The binder covered a surface of the bacterial addiction module toxin RelE made up of helices from near both ends of the chain, neighbouring strands and short stretches of loop.

Target sequence: MSKPAPVSVIETPEFLAATRRMMTDEERGLLVDYLAYNPVAGDLIPGTGGVRKLRWGLDGRGKRGGARVVYFYHSEAMPLFALTVYAKSERADLSQADRNDFRRLTAMLADAYTKGSKR

Starting nanobody, numbered sequentially along its chain: QVKLEESGGGLVQAGGSLRLSCAASERILIGYSMAWFRQAPGAEREFVAVIYALSGSTYYADSVKGRFTISRDNAKVTVYLQMNNLKREDTAVYFCAVGRLLVTPDYESTYYYWGQGTQVTVSS

In silico complex, binder last:
Amino acid sequence: MSKPAPVSVIETPEFLAATRRMMTDEERGLLVDYLAYNPVAGDLIPGTGGVRKLRWGLDGRGKRGGARVVYFYHSEAMPLFALTVYAKSERADLSQADRNDFRRLTAMLADAYTKGSKR
Amino acid sequence: QVKLEESGGGLVQAGGSLRLSCAASERILIGYSMAWFRQAPGAEREFVAVIYALSGSTYYADSVKGRFTISRDNAKVTVYLQMNNLKREDTAVYFCAVGRLLVTPDYESTYYYWGQGTQVTVSS
């Protein structure tokens, strides 16, 4: 059985800025490739409509010293959005208010791609 | 519609400090990045700083790096620009702008809502 086809990944400007602080371009490429082939590997963040958080080991470090990758994946009908990255020590997990705001955002993105793809 | 209102502009001596504020009319700023631009007389509007929606990461134009600090409140309805060690070349109308997760510094079309601007004048 061959590998499943990768999903398309859009790297947001925030993702690019955050990864520039934390990893080399080569490491970022490996992360993007991993997400493309493993779009559901991250844990769903409840109440967000599809935002996931993935632990990512940085070069030369274990999971404890690594990054948290936040991304949105809805379905094969739209690309995966690599939203941001942060170190575990830099940010607490999302609050309920943040999750509600994410749900509004993900609904807007899914709706935009459903309408755009039919045109 | 989101309305953006800048405040805190004024006249300040070179070497001084000023803090600009930009308030949004509703809490839609999760998922939006907030930025400052400026336009000197006779010049094109130029990027100053951005604070990104999710991470809170910041990015600055080279001309202001180390002197200006962008931040926002915990409710994410107000963005600030702390301007230190002001120079005559910082004289401009300062605009606040917001866009979604895909904003690109220096690329104005990625910002959906703009304020009316607040004047900053730095005297010698």
């Amino acid at each position: 059985m061959s590998k499943p086809a990768p999903v398309s990944v859009i790297e947001t400007p925030e993702f690019l800025a955050a990864t520039r602080r934390m990893m080399t371009d080569e490491e970022r490429g490996l992360l993007v490739d991993y997400l493309a082939y493993n779009p559901v590997a991250g844990d769903l963040i409840p109440g967000t409509g599809g935002v996931r958080k993935l632990r990512w080991g940085l070069d030369g470090r274990g999971k404890r010293g690594g990054a948290r990758v936040v991304y949105f994946y809805h379905s094969e009908a739209m690309p995966l959005f690599a939203l941001t990255v942060y170190a575990k020590s830099e940010r607490a997990d999302l609050s309920q208010a943040d999750r509600n705001d994410f749900r509004r955002l993900t609904a807007m993105l899914a709706d935009a791609y459903t309408k755009g793809s039919k045109r | 519609q989101v309305k953006l209102e800048e405040s805190g502009g004024g006249l300040v001596q070179a070497g001084g400090s000023l803090r600009l504020s930009c308030a949004a009319s509703e809490r839609i700023l999760i998922g939006y990045s907030m930025a400052w631009f400026r336009q000197a007389p006779g010049a094109e509007r130029e990027f100053v700083a951005v604070i990104y929606a999710l991470s809170g990461s910041t990015y600055y134009a080279d001309s202001v790096k180390g002197r200006f600090t962008i931040s926002r409140d915990n409710a994410k309805v107000t963005v600030y620009l702390q301007m230190n060690n002001l120079k005559r070349e910082d004289t401009a109308v300062y605009f606040c702008a917001v866009g979604r997760l895909l904003v690109t510094p220096d690329y104005e079309s990625t910002y959906y809502y703009w304020g009316q601007g607040t004047q900053v004048t730095v005297s010698s």

Every structure and outcome here was a model's prediction, and none was tested experimentally. Each round edited the template, the best design up to that point. The first template, the starting nanobody, could not be placed reliably on RelE.

In round 1, I30T in CDR1 with L54K in CDR2 was predicted to reduce affinity relative to the template. Two hydrophobic side chains became polar, but neither design had a reliable pose, so contacts could not explain the loss.

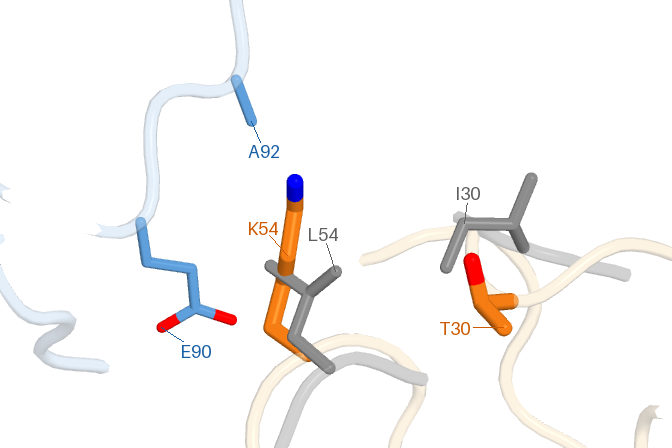
L54K and I30T near target E90 and A92, with the template overlaid on the variant's pose, old side chains gray, new ones orange and target residues blue. The close-ups each come from a single predicted structure, whose polar contacts are dashed; the text follows the consensus of the predictions, so the two can differ.

Round 2's CDR3 variant, R100H with L101I, was modelled as a roughly equivalent binder. H100 rested on target M108, and I101 on target L83 and L105. These hydrophobic contacts brought no clear gain, and the template stayed.

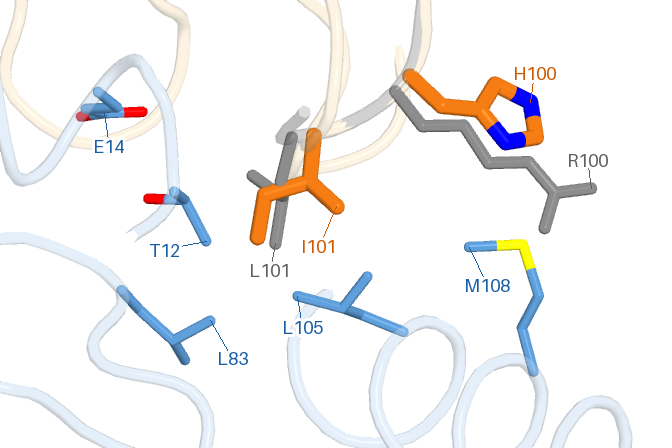
L101I and R100H among target T12, E14, L83, L105 and M108.

Round 3's CDR2 variant, Y52H with A53L, was expected to bind worse and was dropped. The ring shrank and its neighbour grew, but no dependable pose emerged to explain the result.

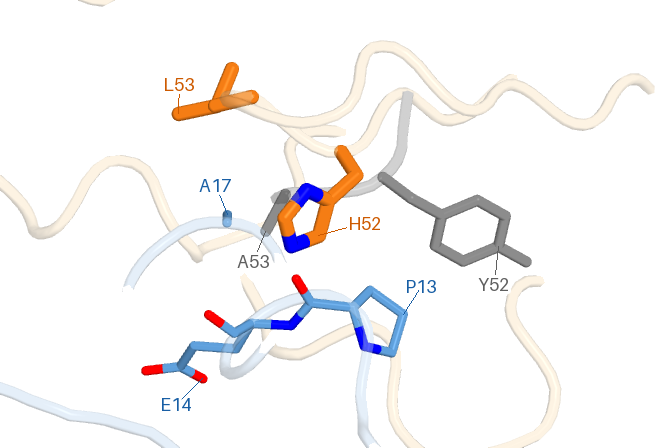
Y52H and A53L near target P13, E14 and A17, with the template overlaid on the variant's pose.

In round 4, the predicted consequence of L29A, Y52F, S57A and R100F was strengthened binding. A pose emerged, with F52 against target P13, E14 and A17, A57 against target A17 and A18, and F100 against target L105 and M108. In CDR1, A29 only grazed target D101. Shedding two hydroxyls and a charge plausibly suited these largely nonpolar patches, though no single edit could be credited. This variant became the template.

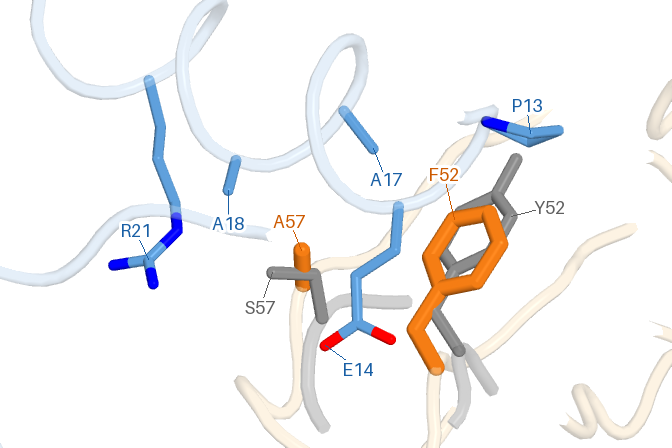
Y52F and S57A beside target P13, E14, A17, A18 and R21.

In round 5, I30V, F52N, L54T and A57D were predicted to reduce affinity sharply. The template's I30 had lain against target D98, D101 and F102, and its L54 against target T84, R91 and F102. The variant, which was discarded, had no settled pose, perhaps because smaller or more polar side chains undid this packing and that of F52.

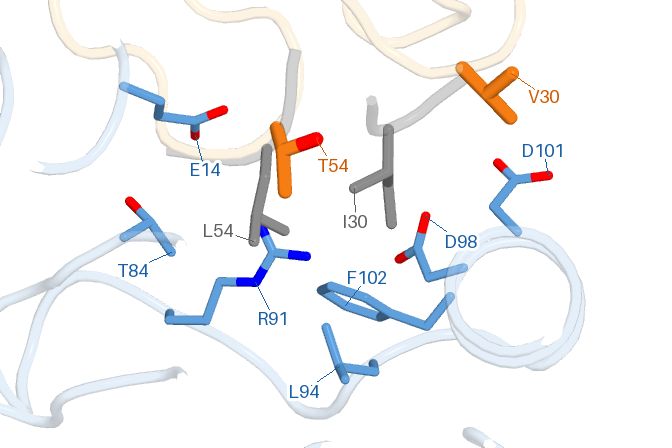
I30V and L54T overlaid on the template's pose, near target T84, R91, D98, D101 and F102.

Round 6's variant, L54E with A57R, was modelled as a far weaker binder and was not kept. It too could not be placed. Charges probably fitted poorly where L54 had met target F102 and A57 had met target A17 and A18.

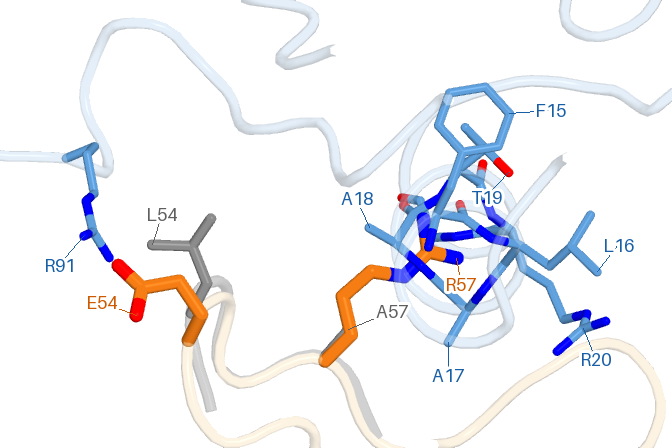
L54E and A57R overlaid on the template's pose, near target A17, A18, R21 and R91.

Round 7's variant, S55Y in CDR2 with V103G in CDR3, was expected to bind better and became the template. Y55 kept serine's backbone hydrogen bond to target E14, but traded the side-chain one for packing against target T84, Y86, R91 and L94. Binder position 103 skimmed target P13 before and after. Elsewhere, I30 gained a backbone hydrogen bond to target D101 and L54 reached target L83, while A57 left target A17. The gain may have come from this wider adjustment.

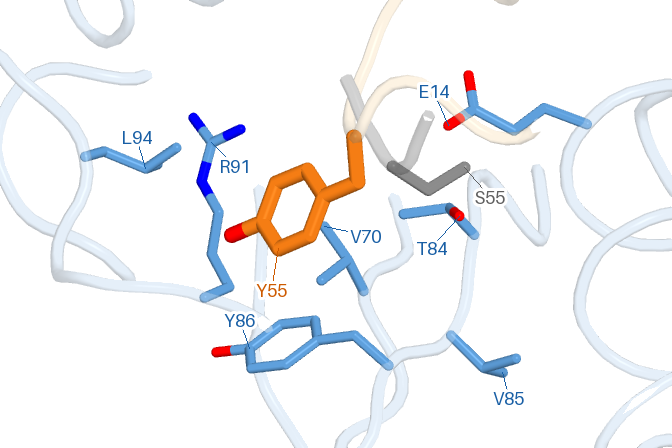
S55Y among target E14, T84, Y86, R91 and L94.

In round 8, the computed consequence of I30G, F52Y, Y55S and F100R was weakened binding, so the template stood. G30 gave up isoleucine's packing, S55 lost the ring's contacts, and R100 found no stable partner in place of target L105 and M108. Y52 retained phenylalanine's neighbours. Lost hydrophobic contact was a likely cause.

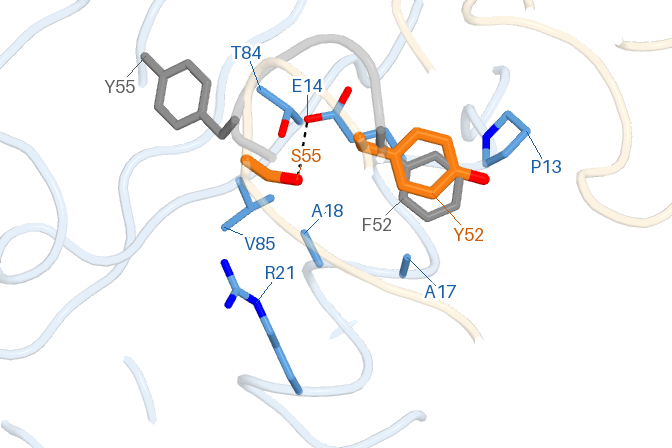
Y55S and F52Y near target P13, E14, A17 and T84.

In round 9, A29T with P105L in CDR3 was predicted to reduce affinity greatly and was rejected. T29 gained a hydrogen bond to target D101, and the new leucine still met target P13. However, the backbone hydrogen bonds from I30 to target D101 and from A53 to target E14 disappeared, as did L54's contact with target L83. The larger side chains may have shifted the loops.

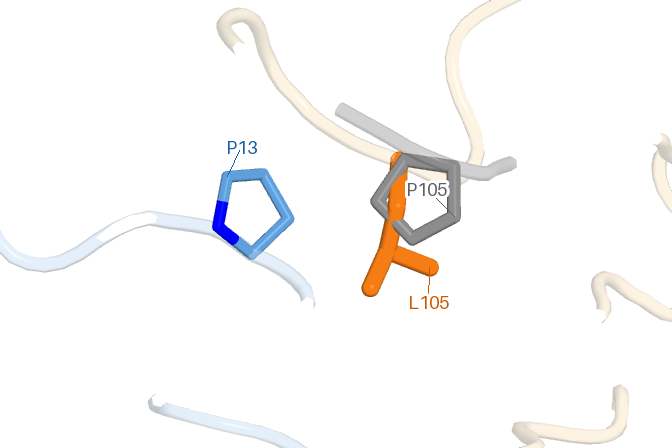
P105L beside target P13.

Round 10's variant, R27K in CDR1 with F52Y, was modelled as a much weaker binder and was set aside. R27 had formed a salt bridge with target D101, and F52 had covered target P13, E14 and A17. Both edits were conservative, yet the pose became uncertain. Since Y52 had held its contacts in round 8, the hydroxyl alone seemed an incomplete explanation.

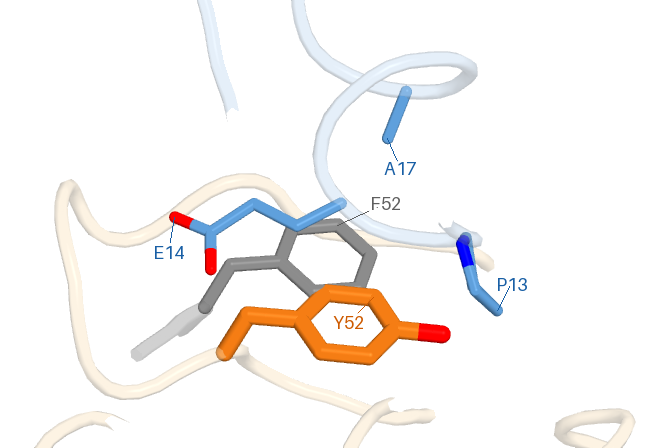
F52Y beside target P13, E14 and A17.

Round 11's variant, F52K with Y55V, was expected to bind far worse, leaving the template unchanged. No reliable pose remained, possibly because two aromatic rings were removed and a charge was introduced where F52 had met target P13 and A17.

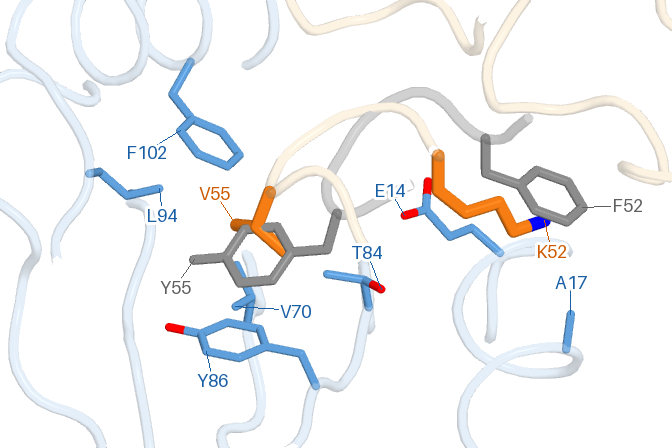
Y55V and F52K near target E14, A17, T84 and Y86.

In round 12, the predicted consequence of R27K, F52M, L54K and G103K was greatly weakened binding, and none was kept. The variant could not be positioned with confidence. Lysine plausibly suited L54's site beside target L83 and F102 poorly, but the other edits could also have contributed.

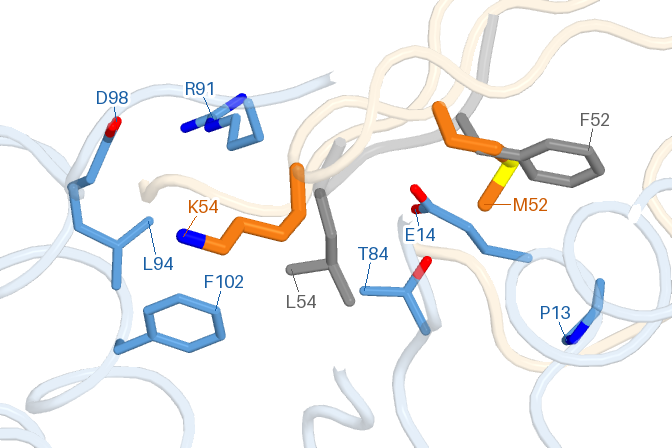
L54K and F52M overlaid on the template's pose, near target P13, E14, T84 and F102.

In round 13, Y55S with A57S was predicted to roughly preserve affinity, and the template stayed. S55 exchanged the ring's packing for a side-chain hydrogen bond to target E14, while S57, like alanine, only brushed target R21. The exchange may have been about even, which cautioned against crediting round 7 to tyrosine alone.

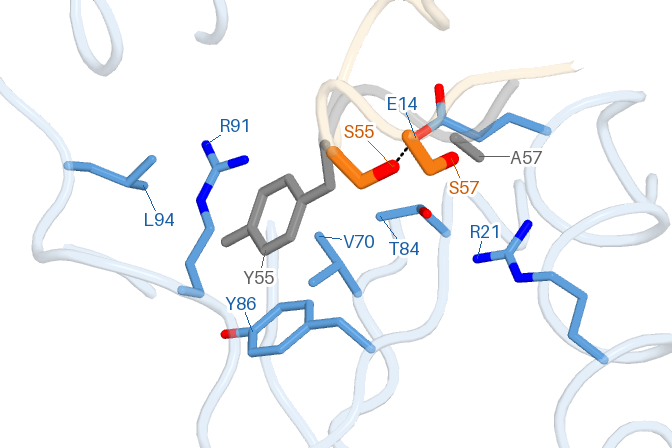
Y55S and A57S among target E14, R21, T84 and Y86.

Round 14's variant, A53L with A57M, was modelled as a far weaker binder and was dropped. M57 spread over target E14, A17, A18 and R21, but L53 lost alanine's backbone hydrogen bond to target E14. I30 also left target D98, and F52 left target A17, suggesting that the added bulk disturbed the fit.

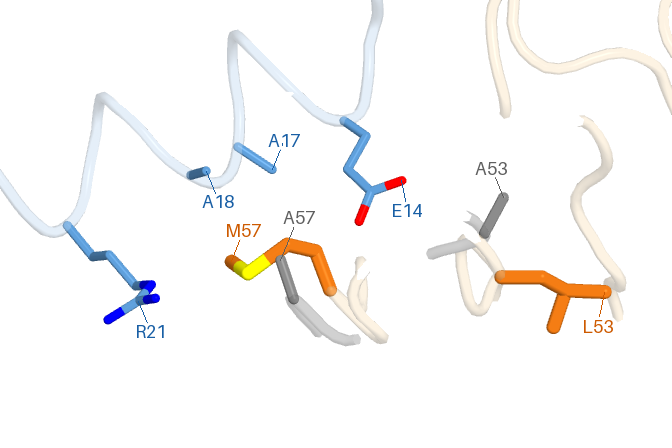
A57M and A53L beside target E14, A17, A18 and R21.

Round 15's variant, A53S with L54M, was expected to bind better and became the template. M54 kept leucine's backbone hydrogen bond to target E14 and its packing against target E14, L83, T84 and F102. S53 lost the backbone bond to target E14, while A57 gained contact with target A18. Flexible methionine may have fitted more closely, but the contacts did not clearly explain the gain.

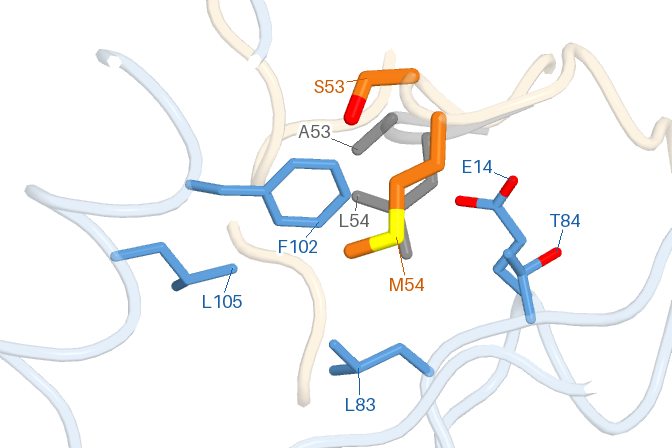
L54M and A53S among target E14, L83, T84, F102 and L105.

In round 16, the computed consequence of Y32F in CDR1 with F52L, Y55I and L101F was much weaker binding, so the template held. F101 added target T12 and L109 to leucine's contact with target L105. However, L52 lost target P13 and A17, I55 lost target T84 and the backbone bond to target E14, and F32 lost a faint contact with target M108. The CDR2 losses may have outweighed the CDR3 gains.

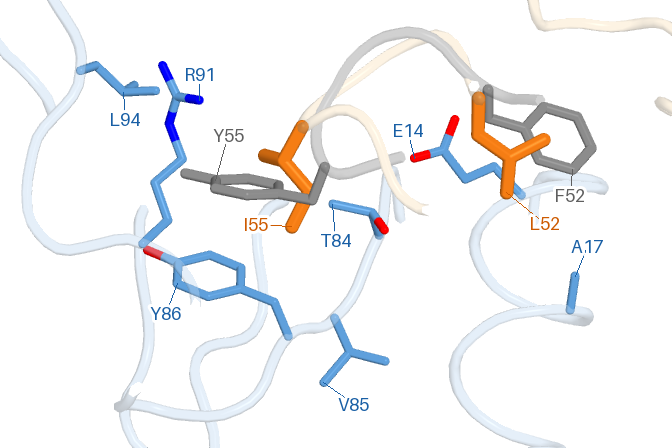
Y55I and F52L near target E14, A17, T84 and Y86.

In round 17, A57H with P105V was predicted to leave affinity about the same and was not adopted. H57 kept target A18, added target E14 and hydrogen-bonded to the backbone of target V85, while the binder's Y59 reached target R20. V105 lost proline's contact with target P13, so gains and losses may have cancelled.

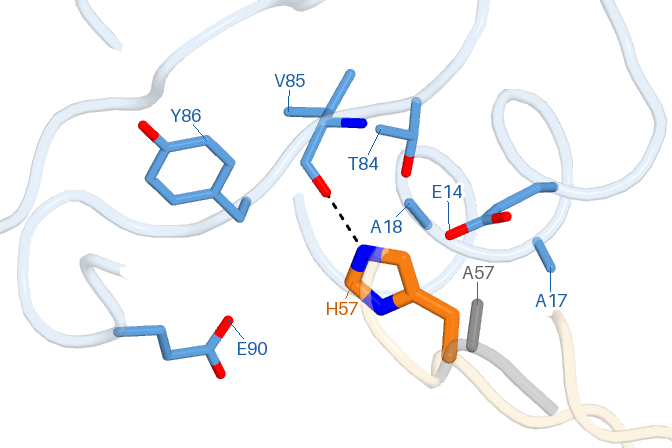
A57H among target E14, A17, A18 and V85.

The best design came from round 15 and carried L29A, Y52F, A53S, L54M, S55Y, S57A, R100F and V103G. It was predicted to bind far better than the start, with moderate confidence in its interface.

Final sequence: QVKLEESGGGLVQAGGSLRLSCAASERIAIGYSMAWFRQAPGAEREFVAVIFSMYGATYYADSVKGRFTISRDNAKVTVYLQMNNLKREDTAVYFCAVGFLLGTPDYESTYYYWGQGTQVTVSS

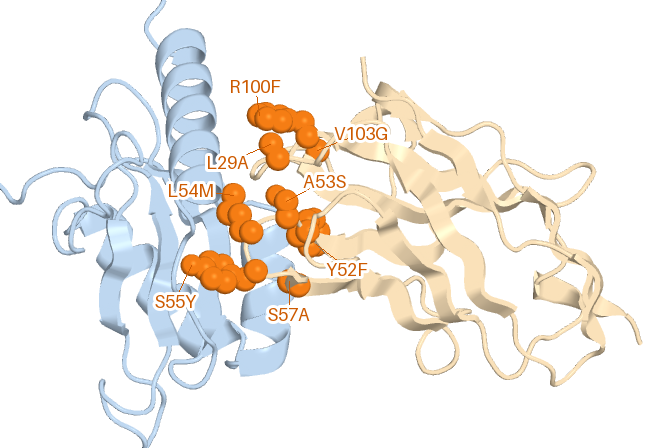
The final complex, with the target pale blue, the binder pale orange and side chains that differ from the start as orange spheres.

Because edits always came in groups, the preferences at each position remained inferences. The predictions favored a largely hydrophobic interface: F52 on target P13 and A17, methionine or leucine at binder position 54 against target L83 and F102, I30 also against target F102, and F100 on target L105 and M108. Polar support came from backbone hydrogen bonds between binder positions 54 and 55 and target E14, and from salt bridges joining R27 to target D101 and framework K76 to target D98. Binder position 55 accepted tyrosine or serine, 53 alanine or serine, and 57 alanine, serine or histidine. The predictions disfavored combinations that replaced the binder's F52, shrank I30, or put a polar or charged residue at 54, leucine at 53, or valine or isoleucine at 55.